User: Which surface does this nanobody cover on its target, a DUF1795 domain-containing protein from Alphaproteobacteria?

Target: MRSMLAPCIAALMGLATPTLADTPVTYTDSGKALFQFEVPDFWTLRVGGPREIEDSAVGDARGVARVMGMRPVTDDNVWIGFVSPTGVSSIEGGIRYLQDIDKFLVKDPQVSGSSKATIGGLPAQVIRGTGRRDGRGINFTATVIDLPGNRVAVAVAILRDGADPAYVNDLNDIFGSFRSAR

Starting nanobody: QLQLQESGPGLVKPSETLSLTCTVSGGSISGGFFDWGWIRQPPGKGLEWIGDIFLNGFTYYNPSLENRVTISVDTSKNQFSLKLSSVTAADTAVYYCARILGELRGRLVIDVRGQGTLVTVSS

Computed backbone of the complex, before any changes:
């Protein structure tokens, strides 16, 4: 409301927002931009900061990579998260990373398919399956994207029964907007 | 039905640490994709976001409080906690724990909140 009415900013915002549904986001690690994508309108975004965890399981200096989580504001049947884990430099490494975190995201996972893909012009591996979360059945799609600079992006999308098909289109739009930074 | 209940001392002496626990029932902290956090309302003032924790590891704190705030999770007890160190009279407020859906247009979206607990900082 305020910034659109500023004389010069309002004109620029009016022209710069013909894609009013999407919000650009850049994932950074230690000040370095790694990738970017656009968040659909009416999806929430939560960005966890990299921090040492007070209750480390092993070791004193457990670094936790920034996680970007998104979900529709009105639907608790869809979620997607992005992370670029430190020290993981290959698609194979990203798949192993997924196995380490799956106990927090998907219980009793059963993989139904695995395929290569190209996302934002980058090599990727897509892994699909089923599992449970909070006692409910879910479908998951885990994606590992090979990034420049010996990094990967790891994404996990989770859909419960009852997810509105329109939000599947939003997920596709997120990946359609994905680009490496720089 | 998901419920959040704050617990902890209602009276804290200046310079000590305020410590609160939120017990979650009717759902699991580890079972969703939510931020778990704390907000407060000083007497006669609006709500102030203190901080939250995501995926049992990622914390995000109000910059004005970040040097004094620690939020942590105990998944085995289905609880999360707030510690606010070096309190003063300005920290007197009703404290609420909350489940947070994230940010929409830069604003936190809270879908479940506890009843609140008054904490008074007084000698």
């Amino acid at each position: 409301m305020r910034s659109m009415l500023a004389p010069c900013i309002a004109a620029l915002m009016g022209l710069a927002t013909p894609t009013l549904a999407d919000t650009p986001v850049t994932y950074t690690d230690s000040g370095k931009a790694l990738f970017q994508f656009e968040v659909p309108d009416f999806w929430t975004l939560r960005v966890g900061g990299p921090r040492e965890i007070e209750d480390s399981a092993v070791g004193d200096a457990r670094g936790v990579a920034r996680v970007m989580g998104m979900r529709p504001v009105t639907d608790d049947n869809v979620w997607i998260g992005f992370v670029s884990p430190t020290g993981v430099s290959s698609i194979e490494g990203g798949i192993r990373y997924l196995q380490d975190i799956d106990k927090f995201l998907v219980k009793d996972p059963q993989v139904s398919g695995s395929s290569k893909a190209t996302i934002g012009g980058l090599p990727a591996q897509v892994i699909r399956g089923t599992g449970r979360r909070d006692g409910r059945g879910i479908n998951f799609t885990a994606t590992v994207i090979d990034l420049p600079g010996n990094r990967v992006a790891v994404a996990v999308a989770i859909l419960r029964d009852g997810a509105d098909p329109a939000y599947v289109n939003d997920l596709n739009d997120i990946f359609g907007s994905f680009r490496s930074a720089r | 039905q998901l419920q959040l209940q704050e617990s902890g001392p209602g009276l804290v002496k200046p310079s000590e640490t305020l410590s609160l626990t939120c017990t979650v029932s009717g759902g699991s902290i580890s079972g969703g994709f939510f931020d778990w956090g704390w907000i407060r309302q000083p007497p006669g003032k609006g709500l102030e976001w203190i901080g939250d924790i995501f995926l049992n590891g990622f914390t995000y704190y109000n910059p004005s409080l970040e040097n004094r705030v620690t939020i942590s999770v105990d998944t085995s007890k289905n609880q999360f906690s707030l510690k606010l160190s070096s309190v003063t009279a300005a920290d007197t407020a009703v404290y609420y724990c909350a489940r947070i859906l994230g940010e929409l247009r830069g604003r936190l979206v809270i879908d479940v909140r506890g009843q609140g607990t008054l904490v008074t900082v007084s000698s």

Reply: The site in question spans several strands, nearby loops and part of a helix, though the starting nanobody has no reliable placement. All structures and outcomes here are computed, with nothing measured experimentally. Numbering runs sequentially along each chain, without an antibody scheme.

User: What do F33D in CDR1 and L104V in CDR3 do?

Reply: Neither original residue has dependable contacts. The mutant scores below the start, which remains our baseline. It also lacks a reliable placement, so contacts cannot explain the drop.

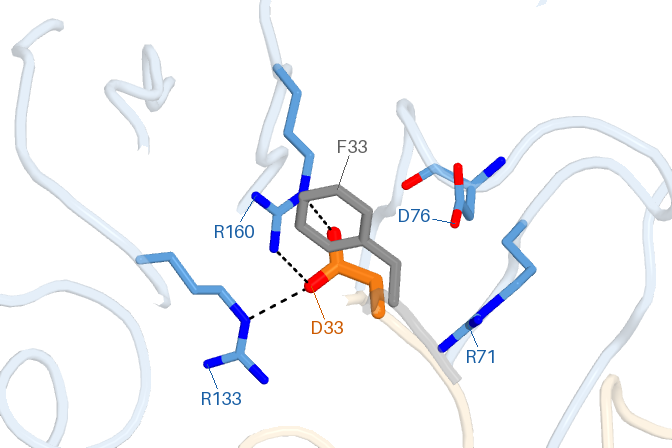
F33D near target Arg71, Asp76 and Arg133, with the old binder overlaid on the new pose, the old side chain gray, the new orange and target residues blue. Throughout, dashed lines are the polar contacts of just the one model drawn; a bond that most other predictions lack is treated as absent in the text.

User: And G57E in CDR2?

Reply: Binder Gly57 has no assignable partner. Predicted affinity rises, making this the baseline. The glutamate rests against target Phe104, perhaps supplying contact surface that glycine lacks.

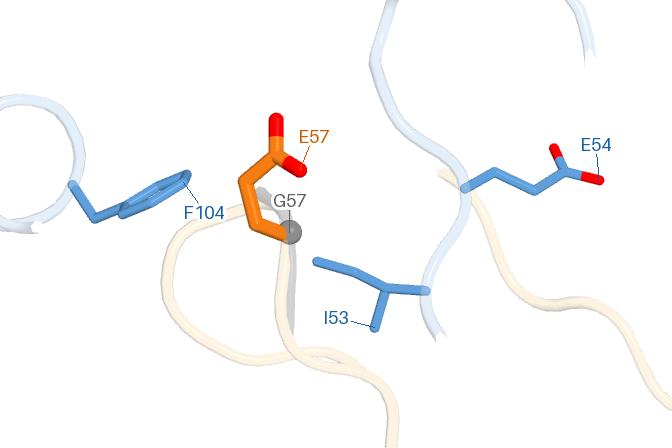
G57E near target Ile53, Glu54 and Phe104, with the old binder overlaid on the new pose.

User: What about L101P with E103I in CDR3?

Reply: Binder Leu101 makes a backbone hydrogen bond to target Thr44 and touches Val73. Binder Glu103 pairs backbones with target Leu45 and forms a salt bridge with Arg46. Predicted affinity falls sharply, and no reliable placement remains. Proline lacks a backbone NH and isoleucine lacks charge, so either could disrupt this attachment.

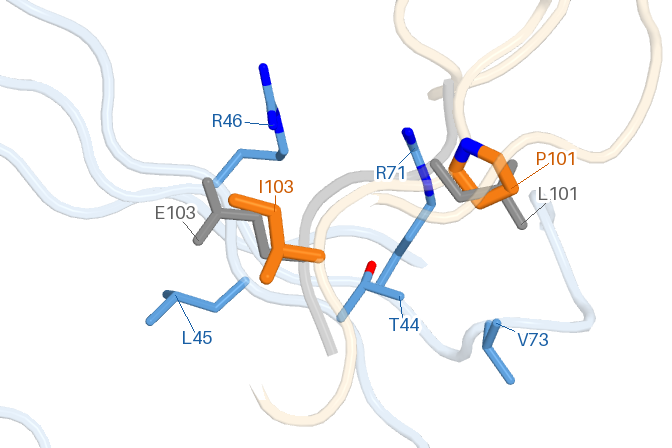
L101P and E103I beside target Thr44, Leu45, Arg46 and Val73.

User: How about F34E with R105H?

Reply: Binder Phe34 lies against target Asp76, and binder Arg105 forms a salt bridge with target Asp41. The pair is predicted to be tolerated, scoring about level, and is not kept. The pose shifts: the glutamate pairs with target Arg71 but sits near negative Asp76, while the histidine only grazes Asp41. Gains and losses may cancel.

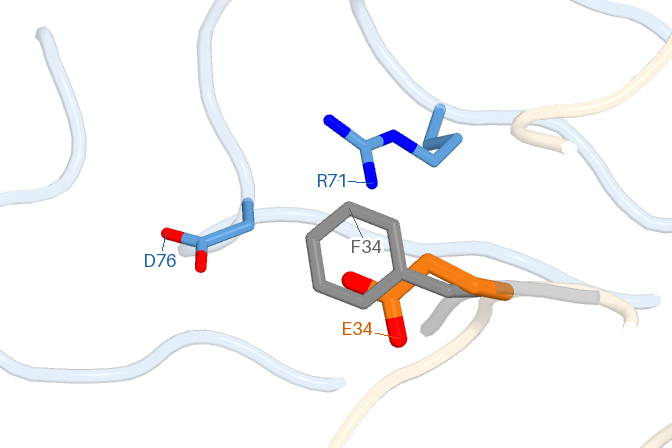
F34E beside target Arg71 and Asp76.

User: What happens with L101I and E103D?

Reply: The leucine contacts target Thr44 and Val73, the glutamate Leu45 and Arg46. This mutant scores far below the baseline and cannot be placed confidently. Hydrophobicity and charge are conserved, suggesting that shape or reach matters at one or both positions.

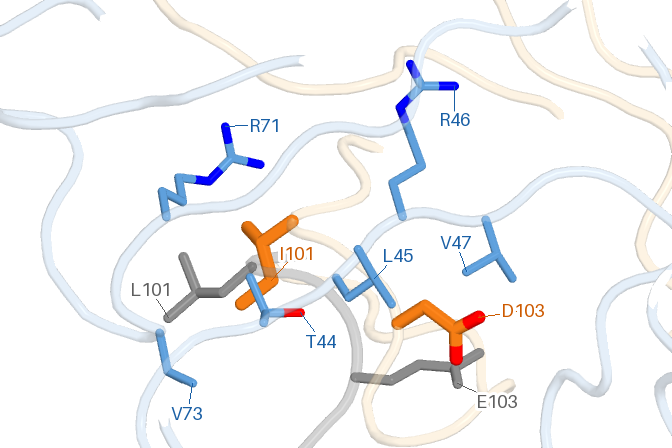
L101I and E103D near target Thr44, Leu45, Arg46 and Val73.

User: And F34L with L104S?

Reply: Binder Phe34 touches target Asp76, while binder Leu104 leans on target Phe42. The combination is predicted to be severely damaging, leaving the pose uncertain. Serine may forfeit a hydrophobic contact, though its effect is not isolated.

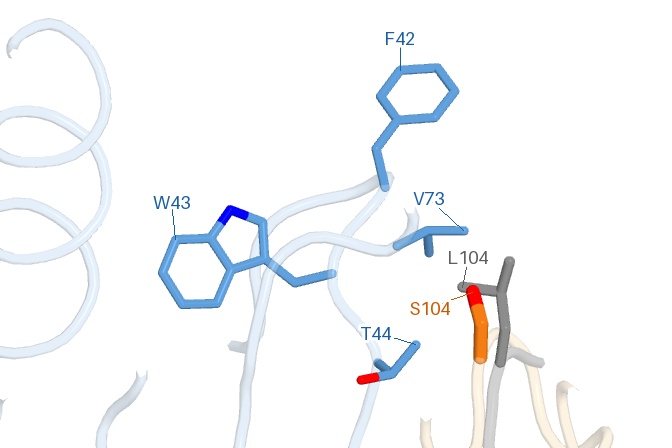
L104S near target Phe42, Trp43 and Thr44.

User: What do L55F and E57V do?

Reply: Binder Leu55 and Glu57 touch the target's helical Leu105 and Phe104, respectively. Predicted affinity is lower. Both contacts survive, the new phenylalanine also reaches target Trp79 and Arg133, and binder Phe33 gains target Asn77 and Val78. These added contacts do not explain the loss.

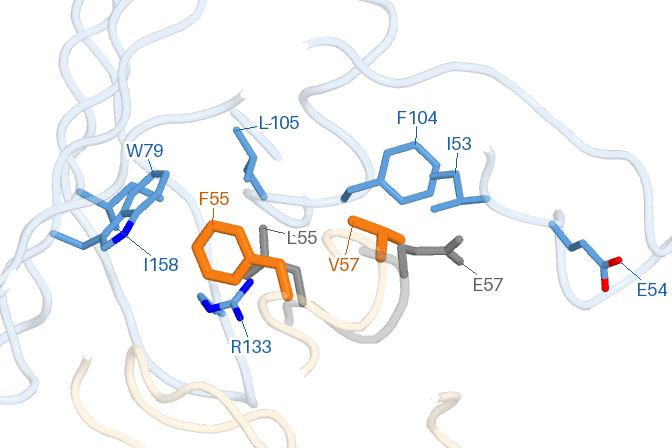
L55F and E57V near target Trp79, Phe104, Leu105 and Arg133.

User: How does G31I with Y60D fare?

Reply: Binder Gly31 makes a backbone hydrogen bond to target Asp134, and binder Tyr60 covers target Gly48. The mutant scores far below the baseline, with no dependable pose. Isoleucine might crowd the loop, or aspartate might suit the strand surface poorly.

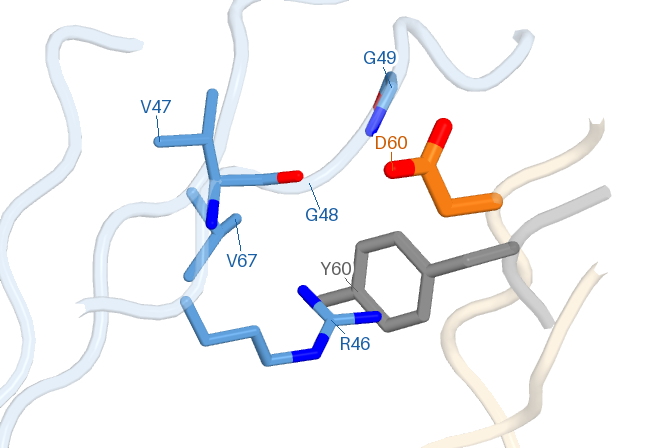
Y60D near target Arg46, Gly48 and Gly49.

User: And R105E alone?

Reply: The arginine pairs with target Asp41. Predicted affinity falls steeply, and the placement becomes uncertain. Repulsion from Asp41 is plausible. Since histidine is tolerated alongside F34E, adding negative charge may matter more than losing the salt bridge.

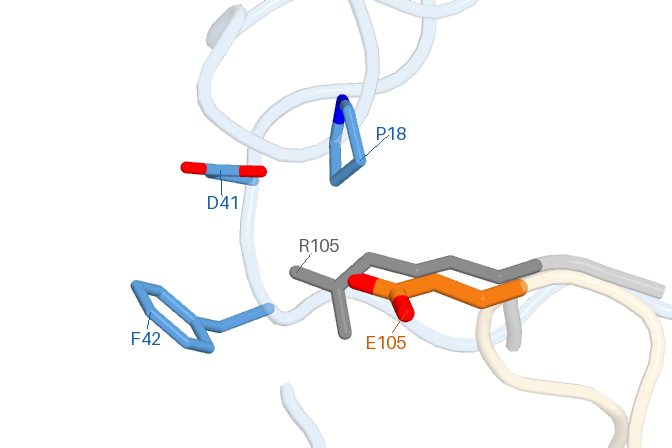
R105E beside target Asp41 and Phe42.

User: What about G31R with F54T?

Reply: Binder Gly31 bonds to target Asp134, and binder Phe54 rests on target Trp79. This pair is predicted to be highly damaging, with no trustworthy pose. Losing either glycine's flexibility or the aromatic packing could be responsible.

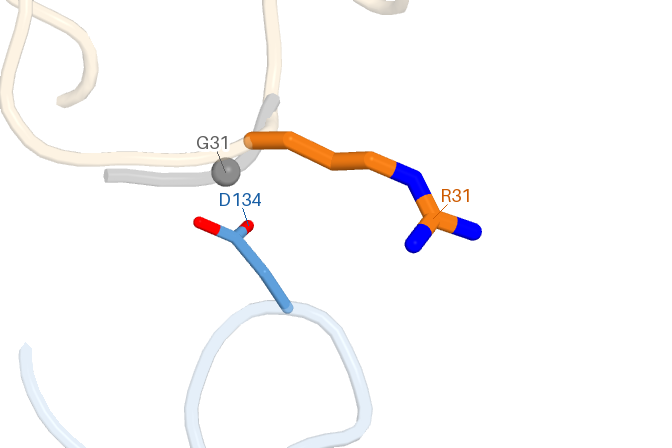
G31R beside target Asp134.

User: And G31N with G32D?

Reply: These glycines make backbone hydrogen bonds to target Asp134 and Arg133, respectively. The mutant scores below the baseline. Both replacements make backbone hydrogen bonds to Arg133, and the asparagine touches Arg133 and Asp134. However, the new aspartate sits near Asp134, so repulsion may contribute.

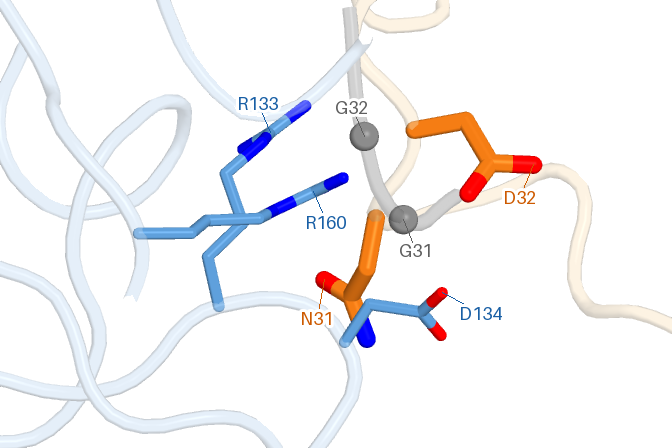
G31N and G32D near target Arg133, Asp134 and Arg160, with the old binder overlaid on the new pose.

User: What does F34L do with E103T?

Reply: The phenylalanine touches target Asp76, and the glutamate holds target Leu45 and Arg46. Predicted affinity is much lower, and the pose is unresolved. Every mutant replacing binder Glu103 fares similarly, suggesting its long acidic side chain matters, although each carries another mutation.

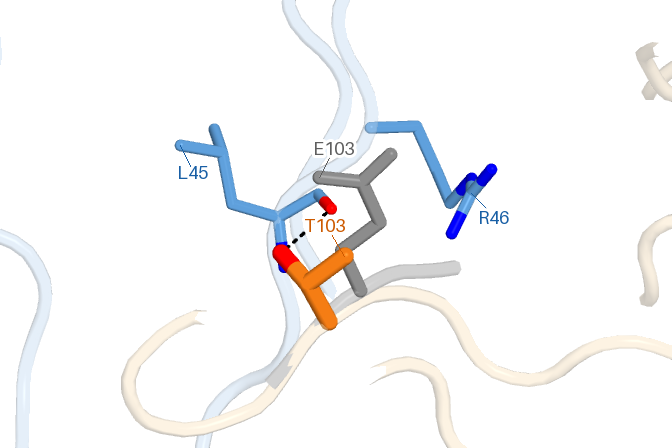
E103T beside target Leu45 and Arg46.

User: How about S30A with F34S?

Reply: Binder Ser30 grazes target Arg133 and Asp134, while binder Phe34 meets target Asp76. Predicted affinity rises greatly, and both mutations join G57E in the baseline. The alanine sits against Asp134, and the new serine hydrogen-bonds to target Arg71 and Asp76.

Nearby, binder Ser28 gains a bond to target Asp134, binder Gly31 replaces Gly32 in bonding to target Arg133, and binder Phe33 pairs backbones with target Asp76. A small polar residue may let CDR1 settle onto this charged patch, though neither mutation earns the credit alone.

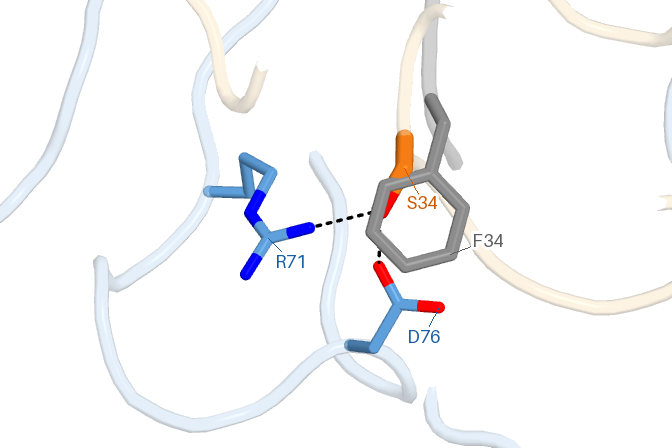
F34S beside target Arg71 and Asp76.

User: And D35N with Y60V?

Reply: Binder Asp35 forms a salt bridge with target Arg46. Binder Tyr60 touches target Arg46 and Gly48 and hydrogen-bonds to Arg51. The pair is predicted to be advantageous and enters the baseline. The asparagine only brushes Arg46, while the valine lies against it.

The pose shifts, moving binder Phe54 from target Trp79 onto Arg46, Gly48 and Val67. Binder Phe58 leaves target Phe104, and binder Val109 leaves target Thr44. The new seating may outweigh the lost contacts.

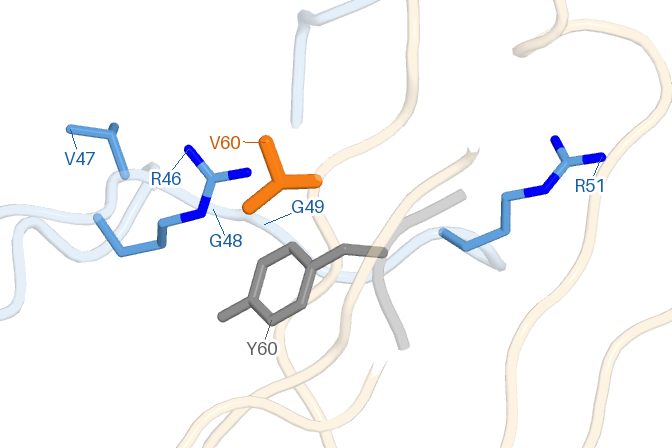
Y60V near target Arg46, Gly48 and Arg51.

User: What happens with F54Y and E57L?

Reply: Binder Phe54 now covers target Arg46, Gly48 and Val67, and binder Glu57 touches target Phe104. The mutant scores far below the baseline. The leucine retains Phe104, but the tyrosine contacts target Arg46 and Trp79, and binder Phe58 loses target Gly48. The added hydroxyl may unseat CDR2, or losing the glutamate may hurt.

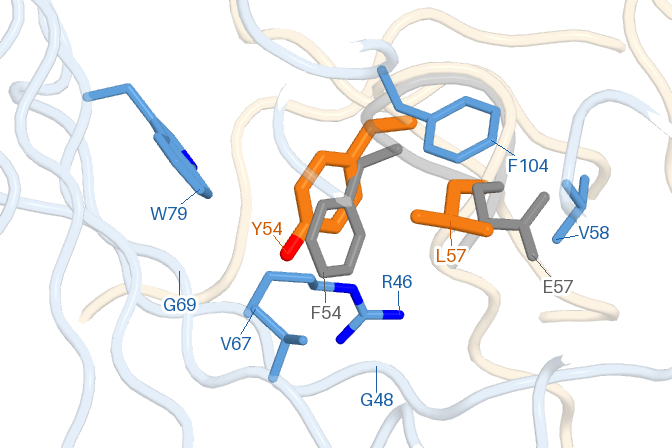
F54Y and E57L near target Arg46, Gly48, Trp79 and Phe104.

User: And L55I with L101F?

Reply: Binder Leu55 touches target Trp79 and Leu105. Binder Leu101 bonds to target Thr44 and touches Arg71 and Val73. Predicted affinity falls a long way. The isoleucine adds target Arg133, while the phenylalanine trades packing against Arg71 for Thr44. Binder Ala30 and Ser34 lose their respective bonds to target Arg133 and Arg71, suggesting the altered shapes disturb CDR1.

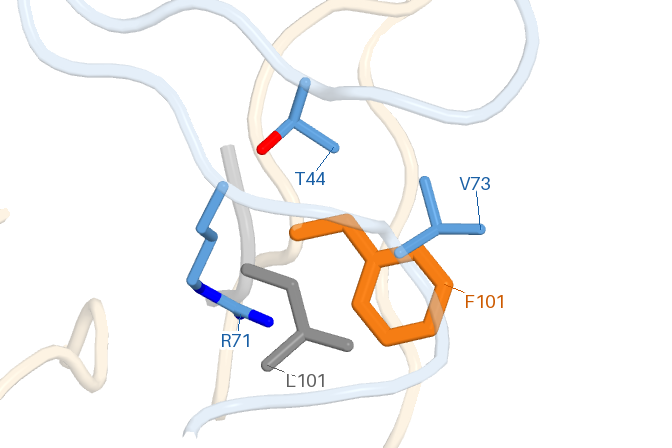
L101F near target Thr44, Arg71 and Val73.

User: What about F54W with L55M?

Reply: The phenylalanine contacts target Arg46, Gly48 and Val67, the leucine Trp79 and Leu105. This mutant is predicted to be strongly damaging. The methionine adds target Arg133, but the tryptophan keeps only Val67, perhaps because its larger ring fits poorly.

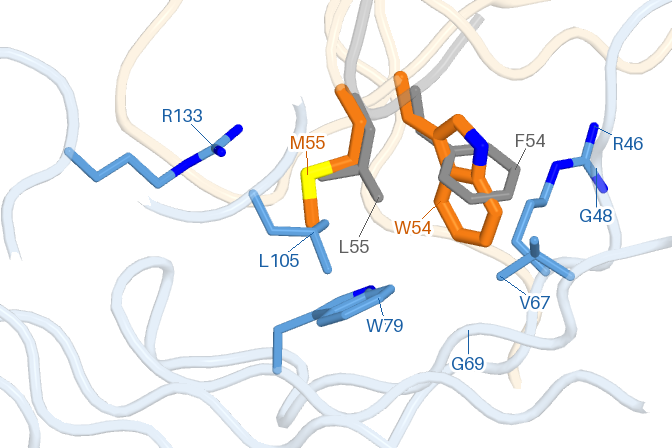
F54W and L55M near target Arg46, Val67, Trp79 and Leu105.

User: How does F33W with T59N fare?

Reply: Binder Phe33 makes backbone hydrogen bonds to target Arg71 and Asp76 and nestles among Asn77, Val78, Trp79, Arg133 and Ile158. Binder Thr59 pairs backbones with target Gly49. Predicted affinity is far lower. The asparagine preserves that pairing, but the tryptophan loses the backbone bonds, and binder Ser28, Ala30 and Gly31 lose bonds to the target's Arg133–Asp134 loop. Extra bulk may displace CDR1, though the mutations are not separated.

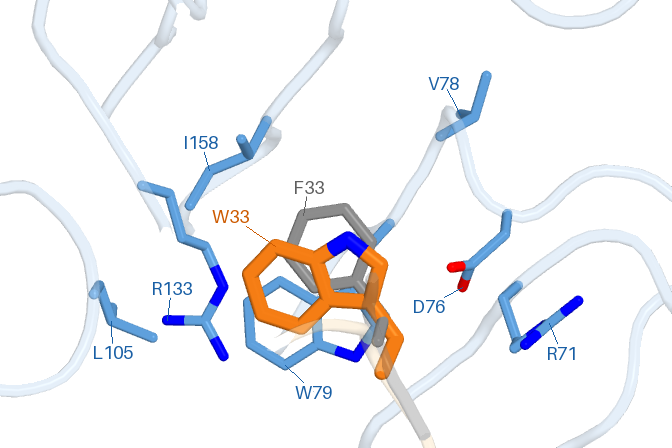
F33W near target Asp76, Trp79, Arg133 and Ile158.

User: Which design is best overall?

Reply: The one carrying S30A, F34S, D35N, G57E and Y60V. It has a confidently modelled interface and much higher predicted affinity than the start.

Its sequence: QLQLQESGPGLVKPSETLSLTCTVSGGSIAGGFSNWGWIRQPPGKGLEWIGDIFLNEFTVYNPSLENRVTISVDTSKNQFSLKLSSVTAADTAVYYCARILGELRGRLVIDVRGQGTLVTVSS

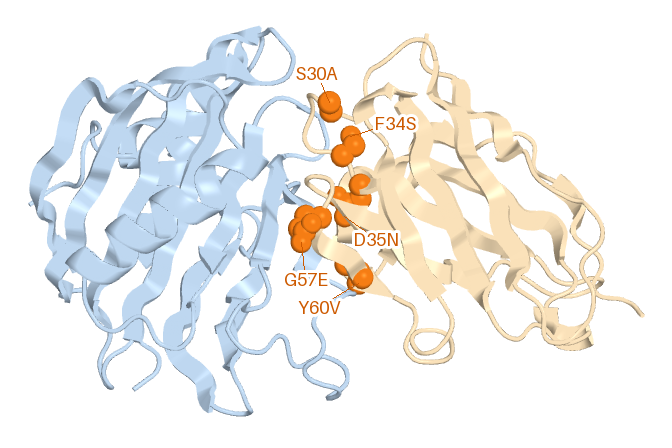
The final complex, with the target pale blue, the binder pale orange and side chains differing from the start as orange spheres.

User: What does this target want from a binder?

Reply: The predictions favor a compact CDR1, with binder Ala30, Gly31 and Gly32 beside the target's Arg133–Asp134 loop, binder Phe33 against target Trp79 and Ile158, and a small polar residue, binder Ser34, bonding to target Arg71 and Asp76.

In CDR2, they favor hydrophobic Phe54, Phe58 and Val60 over the target's strands, with Thr59 pairing backbones and Asp52 countering the charge of target Arg46. Binder Leu55 and Glu57 meet the helix. In CDR3, they favor Leu101 against target Val73, the long acidic Glu103 reaching target Arg46, and positive Arg105 facing target Asp41.

They disfavor negative charge at binder position 105 and, less certainly because those mutations come in pairs, replacing Gly31 or Glu103, reshaping Leu55 or Leu101, and enlarging the rings of Phe33 or Phe54.